# Nanobody changes against a YtkA-like domain

The nanobody covered a patch of strands and adjoining loops on a YtkA-like domain-containing protein from Anaerobacillus. This surface mixed exposed leucines and valines with polar side chains, several aspartates and a lysine.

Target sequence: MRKFNLFMTFFIMVMVVTGCSTSNPPAEVQVTFLDDGQTISTNDFHTYTVQIKNKDGLALDVESVYMFMNMKMMNHPIEGTMNKVDTGLYEIDLPLAMSGDWYVDVSVTYKGETIVYEDFSITAEGPKQMEWMKGFNKDHK

Starting nanobody: QVQLVESGGGLVQAEGSLRLSCLVSGDILSDDAMGWYRQAPGKQREFVARITTERYIKYADSVRGRFTISKDNSKKTLYLQMGSLQPEDTAVYYCRLQLPNSYWGQGTQVTVSS

Predicted starting complex, target first:
């Protein structure tokens, strides 16, 4: 049936969660890539946003945040140091070289220690950008 | 455990308005990022709007100036005020809470007739 119900139906599904609690306390630094999983156009620079919080879920300032993006089958490294725009909130404008799946690594330096947060990605759509095929590092422009 | 429930969708004429709501069943903080996404049939889910704080809001270009995102932390509710609706806005709209883990609602249908 192709027709949708015109009346909104409120449905609450109660999921029975098995008793597997996490064995670890929340990490001292919690990193969220706010653009994770999004489809981004190659036509323009895009503003990427990272939010950093402490173990209590409160905004946390860190020494530095660095973004690195690339493709697994191609080498078009797109990277730079992110700018703080509010407590625990960091942004960077970066281009993309071509369509496809891009992995995103976020390196956070806090209390003299650097940790790389992986498992983030975006999907790029649009034309190849020949200018960026050899990479782009915002810190070296 | 966090659950998100959208409401406020429906059928509306072009140029009309709707207000979507998303009720969060768990604790949220004033700086927790929340957003709206939409998916039209046969298309990928696309970003619509995100609010982190009242002063930090982002819109997709296609909705800027027509939609307004807001949240009321005391009511644990995220809103999307949609104005100047067009048939291209027809989609299922999803609420998202962005913590280290992402939480999604089940969606609410918005249909804009010409």
């Amino acid at each position: 049936m192709r027709k949708f119900n015109l009346f909104m139906t409120f449905f609450i599904m109660v999921m029975v969660v098995t008793g597997c609690s996490t064995s670890n306390p929340p990490a001292e630094v919690q990193v969220t890539f706010l653009d994770d999983g999004q489809t981004i156009s190659t036509n323009d620079f895009h503003t990427y946003t990272v939010q950093i919080k402490n173990k209590d879920g409160l905004a946390l300032d860190v020494e530095s945040v660095y973004m690195f993006m690339n493709m697994k089958m191609m080498n078009h490294p797109i990277e730079g140091t992110m700018n703080k725009v509010d407590t625990g909130l960091y942004e960077i404008d970066l281009p993309l070289a071509m369509s496809g799946d891009w992995y995103v690594d976020v390196s956070v330096t806090y209390k003299g220690e650097t940790i790389v947060y992986e498992d983030f990605s975006i999907t790029a759509e649009g034309p190849k950008q020949m200018e960026w095929m050899k990479g782009f590092n915002k810190d070296h422009k | 455990q966090v659950q998100l429930v959208e409401s406020g969708g429906g059928l509306v004429q072009a140029e009309g308005s709707l207000r979507l709501s998303c009720l969060v069943s768990g604790d949220i903080l004033s700086d927790d990022a929340m957003g709206w996404y939409r998916q039209a049939p046969g298309k990928q889910r696309e970003f619509v709007a995100r609010i982190t704080t009242e002063r930090y809001i982002k819109y997709a270009d296609s909705v800027r100036g027509r939609f307004t995102i807001s949240k009321d932390n005391s009511k644990k509710t995220l809103y999307l005020q949609m104005g100047s609706l067009q048939p291209e806005d027809t989609a299922v709209y999803y609420c998202r809470l962005q913590l280290p883990n992402s939480y999604w609602g089940q969606g609410t249908q918005v249909t804009v007739s010409s």

Residues are numbered sequentially along each chain, not by an antibody scheme. All structures and binding outcomes here were computed, and none was measured. Each mutant was built on the running best, initially the starting nanobody, and compared with it.

## R55N/Y56K

R55N/Y56K in the binder's CDR2 was expected to lower affinity sharply. R55 had formed a salt bridge with target D86, while Y56 lay against target V85 and L89 and hydrogen-bonded to E91. The mutant had no reliable pose. Asparagine lacks the charge and lysine the flat ring, so either loss could have mattered.

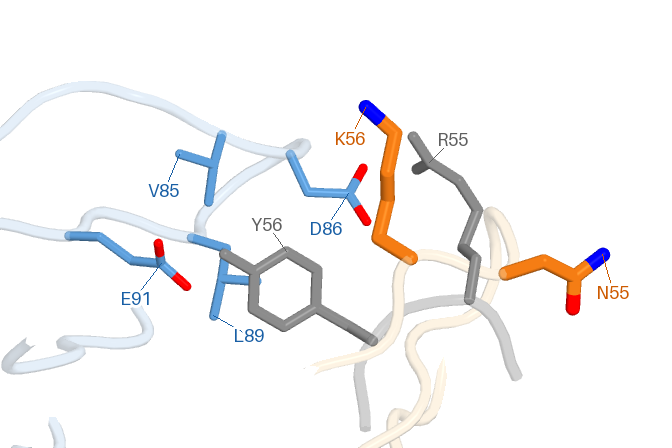
R55N/Y56K near target V85, D86, L89 and E91, with old side chains in gray, new ones in orange and target residues in blue. Each close-up shows one of several predicted models, with close polar atoms joined by dashes; the text counts only contacts that most of the models share.

## K58F/Q98W

The predicted binding outlook for K58F/Q98W was strongly negative. K58 in CDR2 had paired with target D35 and hydrogen-bonded to H46 and the T47 backbone. Q98 in CDR3 had packed on target L34 and bonded to its backbone. The complex could not be modelled confidently, perhaps because phenylalanine cannot make lysine's polar bonds or because tryptophan was too bulky.

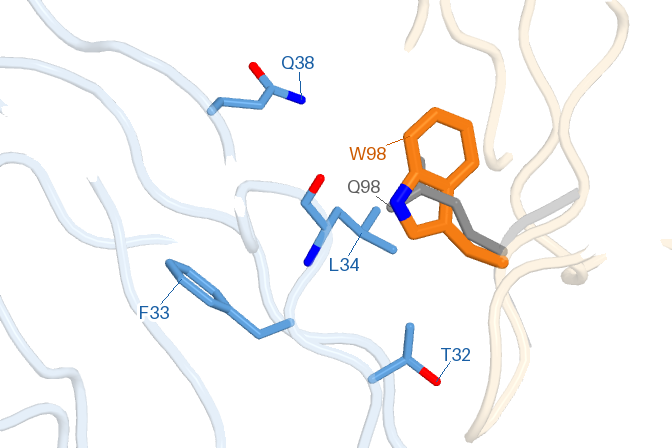
Q98W beside target T32, F33, L34 and Q38.

## T52I/L99R

With T52I/L99R installed, the nanobody was predicted to be a superior binder. T52 in CDR2 had only grazed target L34 and Q51, whereas I52 packed against target L34 and L89. In CDR3, L99 had brushed target T32, and R99 held no lasting contact. Elsewhere, binder Q98 gained a hydrogen bond to the target F33 backbone and binder P100 settled on T32, while binder K58 lost its salt bridge to D35.

A larger hydrophobic side chain between the target's leucines was the likeliest explanation, although neither change was tested alone. Both were carried forward in the new running best.

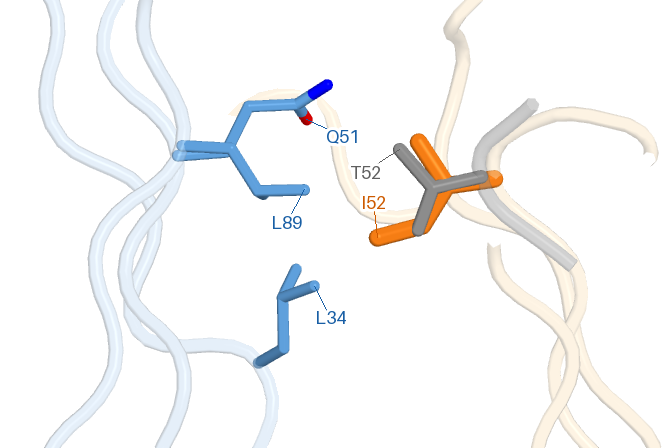
T52I with target L34, Q51 and L89.

## Y56P/P100D

In the Y56P/P100D mutant, the modelled hold on the target was far weaker. Y56 had been hydrogen-bonding to the target V85 backbone and resting on D86 and L89, and P100 in CDR3 had rested on target T32. No dependable pose emerged. Proline removes the aromatic ring and constrains the backbone, while aspartate puts a charge in place of a nonpolar contact.

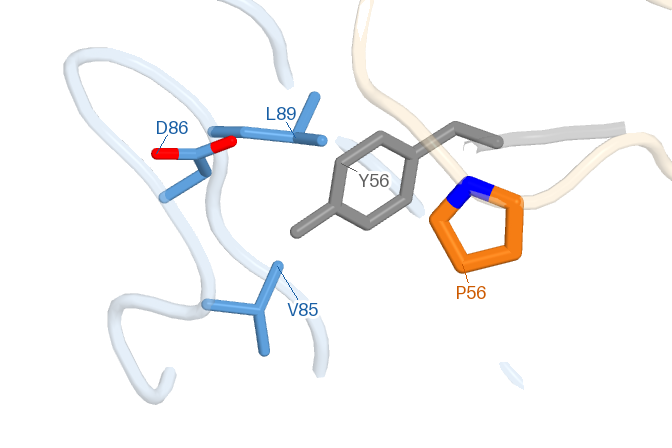
Y56P, laid onto the earlier design's pose, near target V85, D86 and L89.

## D31F/Q98L

D31F/Q98L was expected to reduce affinity greatly. D31 in CDR1 had made a backbone hydrogen bond to target Q51 and a salt bridge with K53. Q98 had bonded to the target F33 backbone and packed on L34. Both changes replaced polar side chains with hydrophobic ones, but the mutant's placement was too uncertain to show which was at fault.

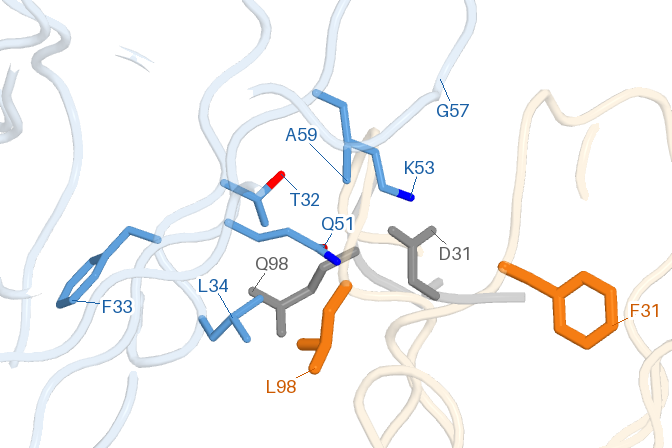
D31F/Q98L, laid onto the earlier design's pose, with target F33, L34, Q51 and K53.

## L29W/R96H

For L29W/R96H, the computed binding outlook was much poorer. L29 in CDR1 had no stable target contact in this running best, and W29 only skimmed target K53. R96 in CDR3 had hydrogen-bonded to the target D36 backbone, a contact that the shorter, largely uncharged histidine lost. The mutant thus appeared to give up a polar bond while gaining little from the added bulk.

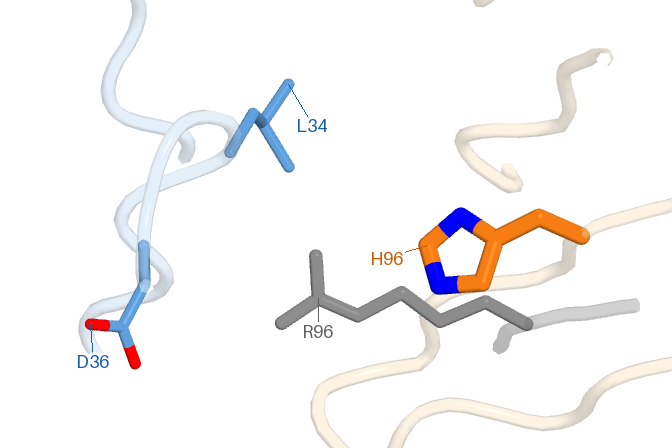
R96H near target L34 and D36.

## D31S/Q98L

With D31S/Q98L in place, the nanobody was predicted to bind better. S31 kept the backbone hydrogen bond to target Q51 but gave up the salt bridge with K53. L98 still packed on target L34, without glutamine's bond to the F33 backbone. Binder K58 regained its salt bridge with target D35 and its bond to H46. Hydrogen bonds from binder Q44, R50 and R96 to target T39, L34 and D36, respectively, disappeared.

This mutant differed from D31F/Q98L only at position 31, so serine clearly suited that site better than phenylalanine, probably by being small and polar. How the gain divided between S31 and L98 was unresolved. Both joined the running best.

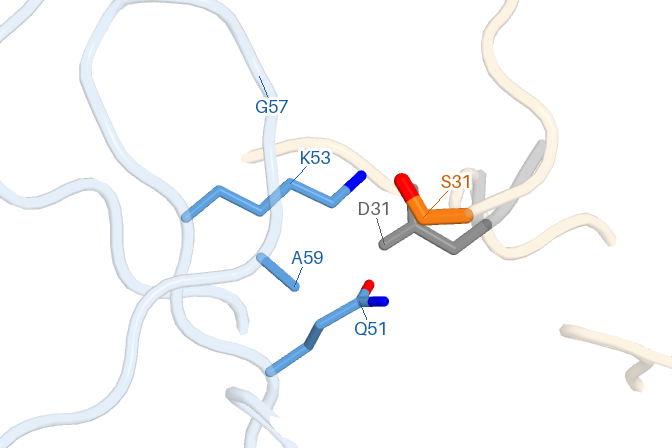
D31S with target Q51, K53, G57 and A59.

## R99K/P100F

The R99K/P100F mutant had a far weaker predicted hold. Both original CDR3 residues had touched the target only lightly, R99 at T32 and P100 along Q30 to T32. K99 made a backbone hydrogen bond to target T32, F100 packed on target Q30, and binder R50 recovered its bond to the target L34 backbone. These gains did not explain the result, though losing proline may have loosened the loop.

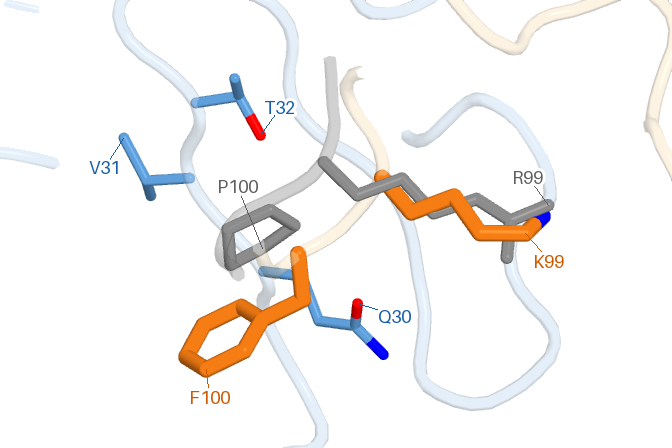
R99K/P100F alongside target Q30, V31 and T32.

## S31M/R50V

S31M/R50V was expected to cost a great deal of affinity. S31 had bonded through its backbone to target Q51, and R50 in CDR2 had both packed on target L34 and paired with D35. No trustworthy pose was found. Valine has neither arginine's reach nor its charge, and methionine may have been a poor fit at the polar site around position 31.

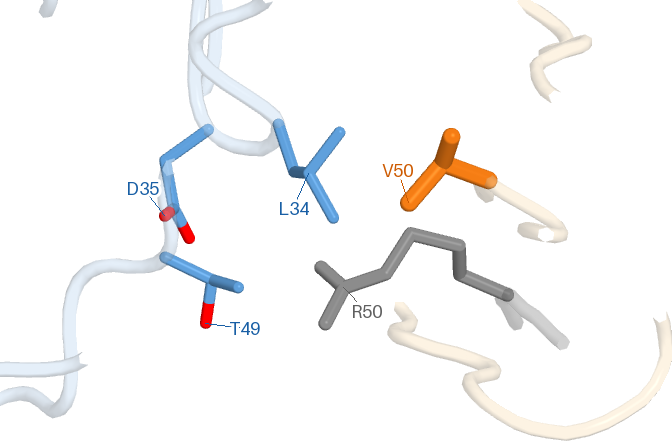
R50V near target L34, D35 and T49.

## R55K/L98Q

The modelled outlook for R55K/L98Q was markedly negative. R55 had just reached target D86, and K55 made no persistent contact. Q98 packed on target T32 as well as L34. Binder R50 and R96 recovered their bonds to the target backbone, and binder P100 packed on T32. However, binder L29 left target G57, D32 lost its salt bridge with K53, and Y56 lost its bond to D86. The CDR1 and CDR2 losses may have outweighed the gains.

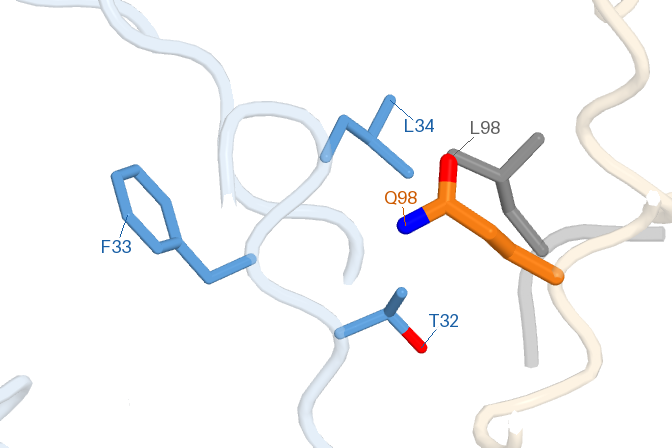
L98Q beside target T32, F33 and L34.

## L29G/D32E

With L29G/D32E installed in CDR1, the nanobody was predicted to be a much inferior binder. L29 had rested on target G57, and glycine lost that contact. E32 preserved the salt bridge that D32 had made with target K53. Lost packing and a more flexible loop were plausible causes, though the longer acid could also have contributed.

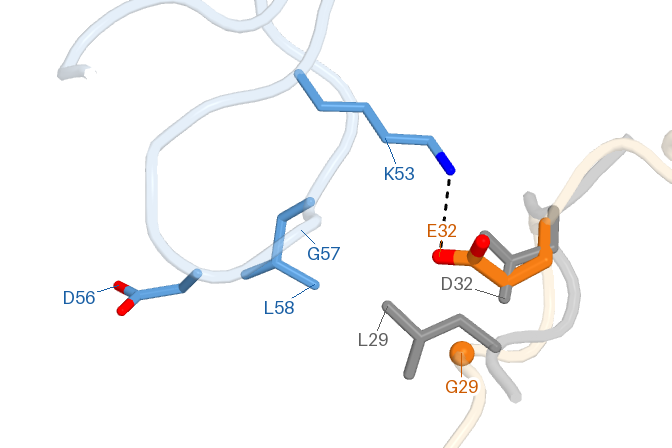
L29G/D32E with target K53, D56, G57 and L58.

## R50Y/K58P

In the R50Y/K58P mutant, the computed grip on the target was far weaker. Both CDR2 residues had formed salt bridges with target D35. R50 had also packed on target L34, and K58 had bonded to H46 and the T47 backbone. The mutant could not be placed with confidence. It removed both positive partners of D35, and proline may also have distorted the binder's backbone.

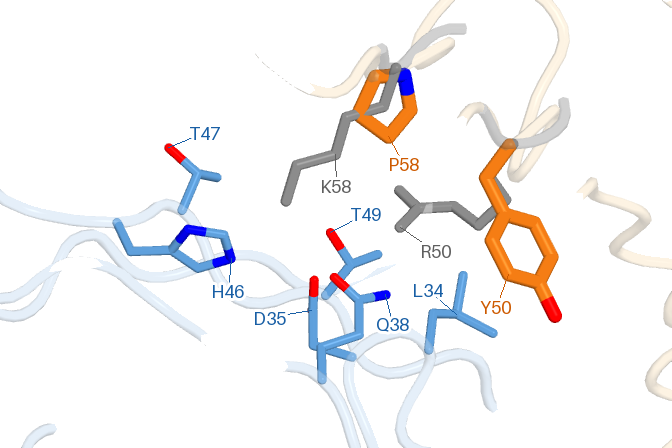
R50Y/K58P, laid onto the earlier design's pose, with target L34, D35, H46 and T47.

## L29G/L98M

L29G/L98M was expected to lower affinity substantially. G29 again lost the contact with target G57. M98 kept leucine's packing on target L34 and extended to T32, while binder Y37 and P100 gained packing on target Q38 and T32, respectively. Since both L29G mutants fared badly, glycine was the natural suspect, although it was never tested alone.

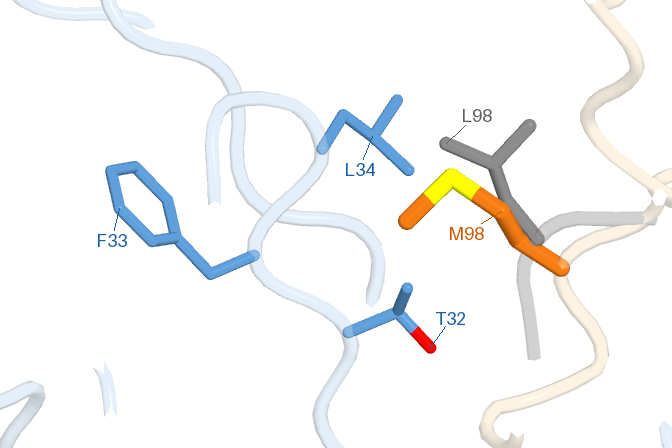
L98M near target T32, F33 and L34.

## L29Y/L98N

The predicted outlook for L29Y/L98N was very unfavorable. The binder's leucines had packed on target G57 and L34, respectively, and no credible pose remained without them. Tyrosine may have been too large at position 29, or asparagine too short and polar to cover target L34.

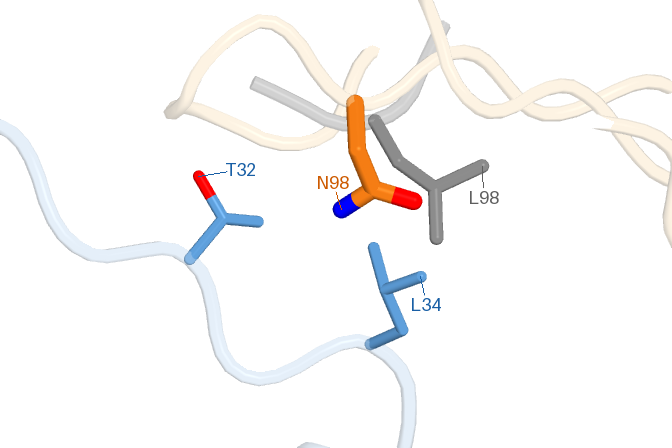
L98N with target T32 and L34.

## L29F/I52V

With L29F/I52V, the nanobody was predicted to be a far poorer binder. F29 did not maintain leucine's contact with target G57. V52, one carbon smaller than isoleucine, still packed on target L89 but no longer on L34. Binder Y56 traded its contacts with target D86 and its bond to the V85 backbone for packing on V85. Binder Q44 and R50 regained hydrogen bonds to target T39 and L34, which apparently did not compensate.

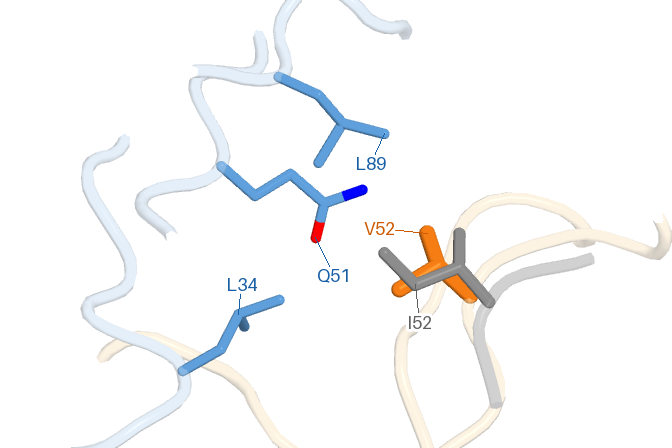
I52V with target L34, Q51 and L89.

## S31Q/R96Y

In the S31Q/R96Y mutant, the modelled hold was weaker. Q31 kept the backbone bond to target Q51 and added packing on A59, while Y96 lost arginine's faint contact with target D36. The pose shifted, separating binder L29, D32 and A33 from target G57, K53 and L34, respectively. Binder R50 gained a bond to the target L34 backbone and binder L98 reached T32, but the loosening of CDR1 probably mattered more.

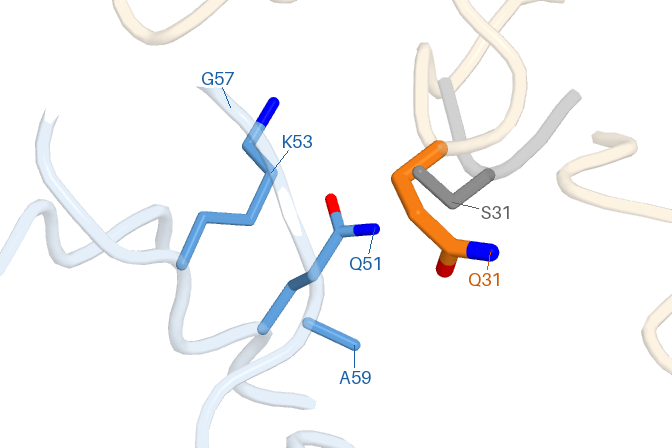
S31Q near target Q51, K53, G57 and A59.

## D32E/I52A

D32E/I52A was expected to weaken binding severely. D32 had paired with target K53, and I52 had spanned target L34 and L89. The mutant yielded no convincing pose. Glutamate had kept the salt bridge in L29G/D32E, which made the gap left by alanine the likelier cause, without clearing E32.

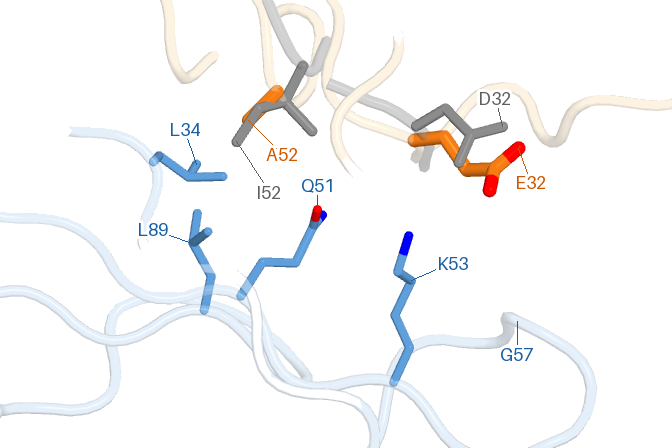
D32E/I52A with target L34, Q51, K53 and L89.

## L29I/R96S

The computed binding outlook for L29I/R96S was strongly negative. I29 packed on target G57 as leucine had, and S96 lost only a glancing contact with target D36. The contacts did not account for so large a drop. Isoleucine's branching may have altered CDR1, or arginine may have helped through its charge near the acidic target loop.

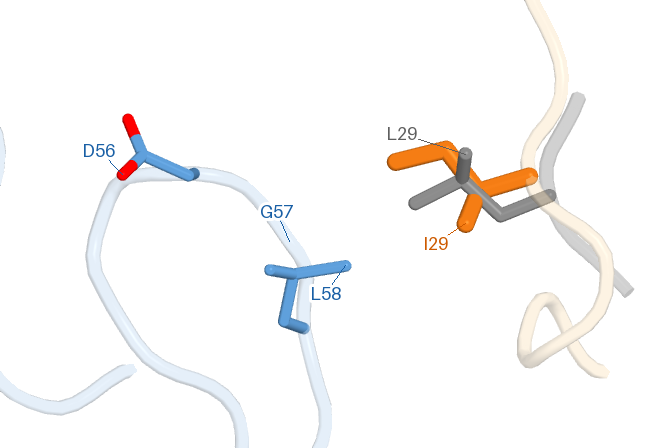
L29I beside target D56, G57 and L58.

## The final design and what the target wants

The best design overall carried D31S/T52I/Q98L/L99R. It was predicted to bind far better than the starting nanobody, and its interface was modelled with confidence.

Final nanobody: QVQLVESGGGLVQAEGSLRLSCLVSGDILSSDAMGWYRQAPGKQREFVARIITERYIKYADSVRGRFTISKDNSKKTLYLQMGSLQPEDTAVYYCRLLRPNSYWGQGTQVTVSS

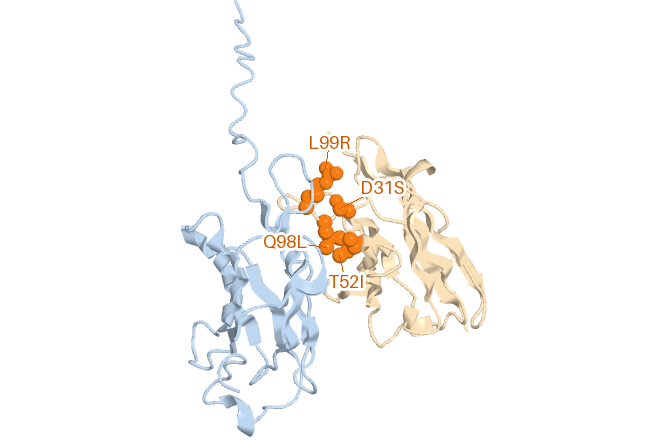
The whole final complex, with the target in pale blue, the binder in pale orange and side chains that differ from the start as orange spheres.

Because the changes came in pairs, most preferences at single positions were inferences. The predictions favored hydrophobic cover for target L34, supplied by binder A33, I52, L98 and the stem of R50. Isoleucine at 52 was long enough to reach target L89 as well. Beside it, they favored the aromatic Y56, which packed on target D86 and L89 and hydrogen-bonded to D86 and the V85 backbone. Framework F47 added packing on target Q38.

Around this center, the predictions favored complementary charges: binder R50 and K58 against target D35, with K58 also bonding to H46 and T47, and binder D32 against target K53. In CDR1 they favored leucine at 29 against target G57 and a small polar serine at 31, bonded through its backbone to target Q51.

Changes to avoid, on these predictions, were glycine or aromatics at binder position 29, bulky residues at 31, smaller side chains at 52, and loss of Y56 or of the positive charges at 50 and 58. Mutants replacing R55, R96 or P100 also all had poorer predicted binding, although these residues touched the final target site only lightly. Extra CDR3 contacts with target Q30 or T32 were not enough on their own to improve the prediction.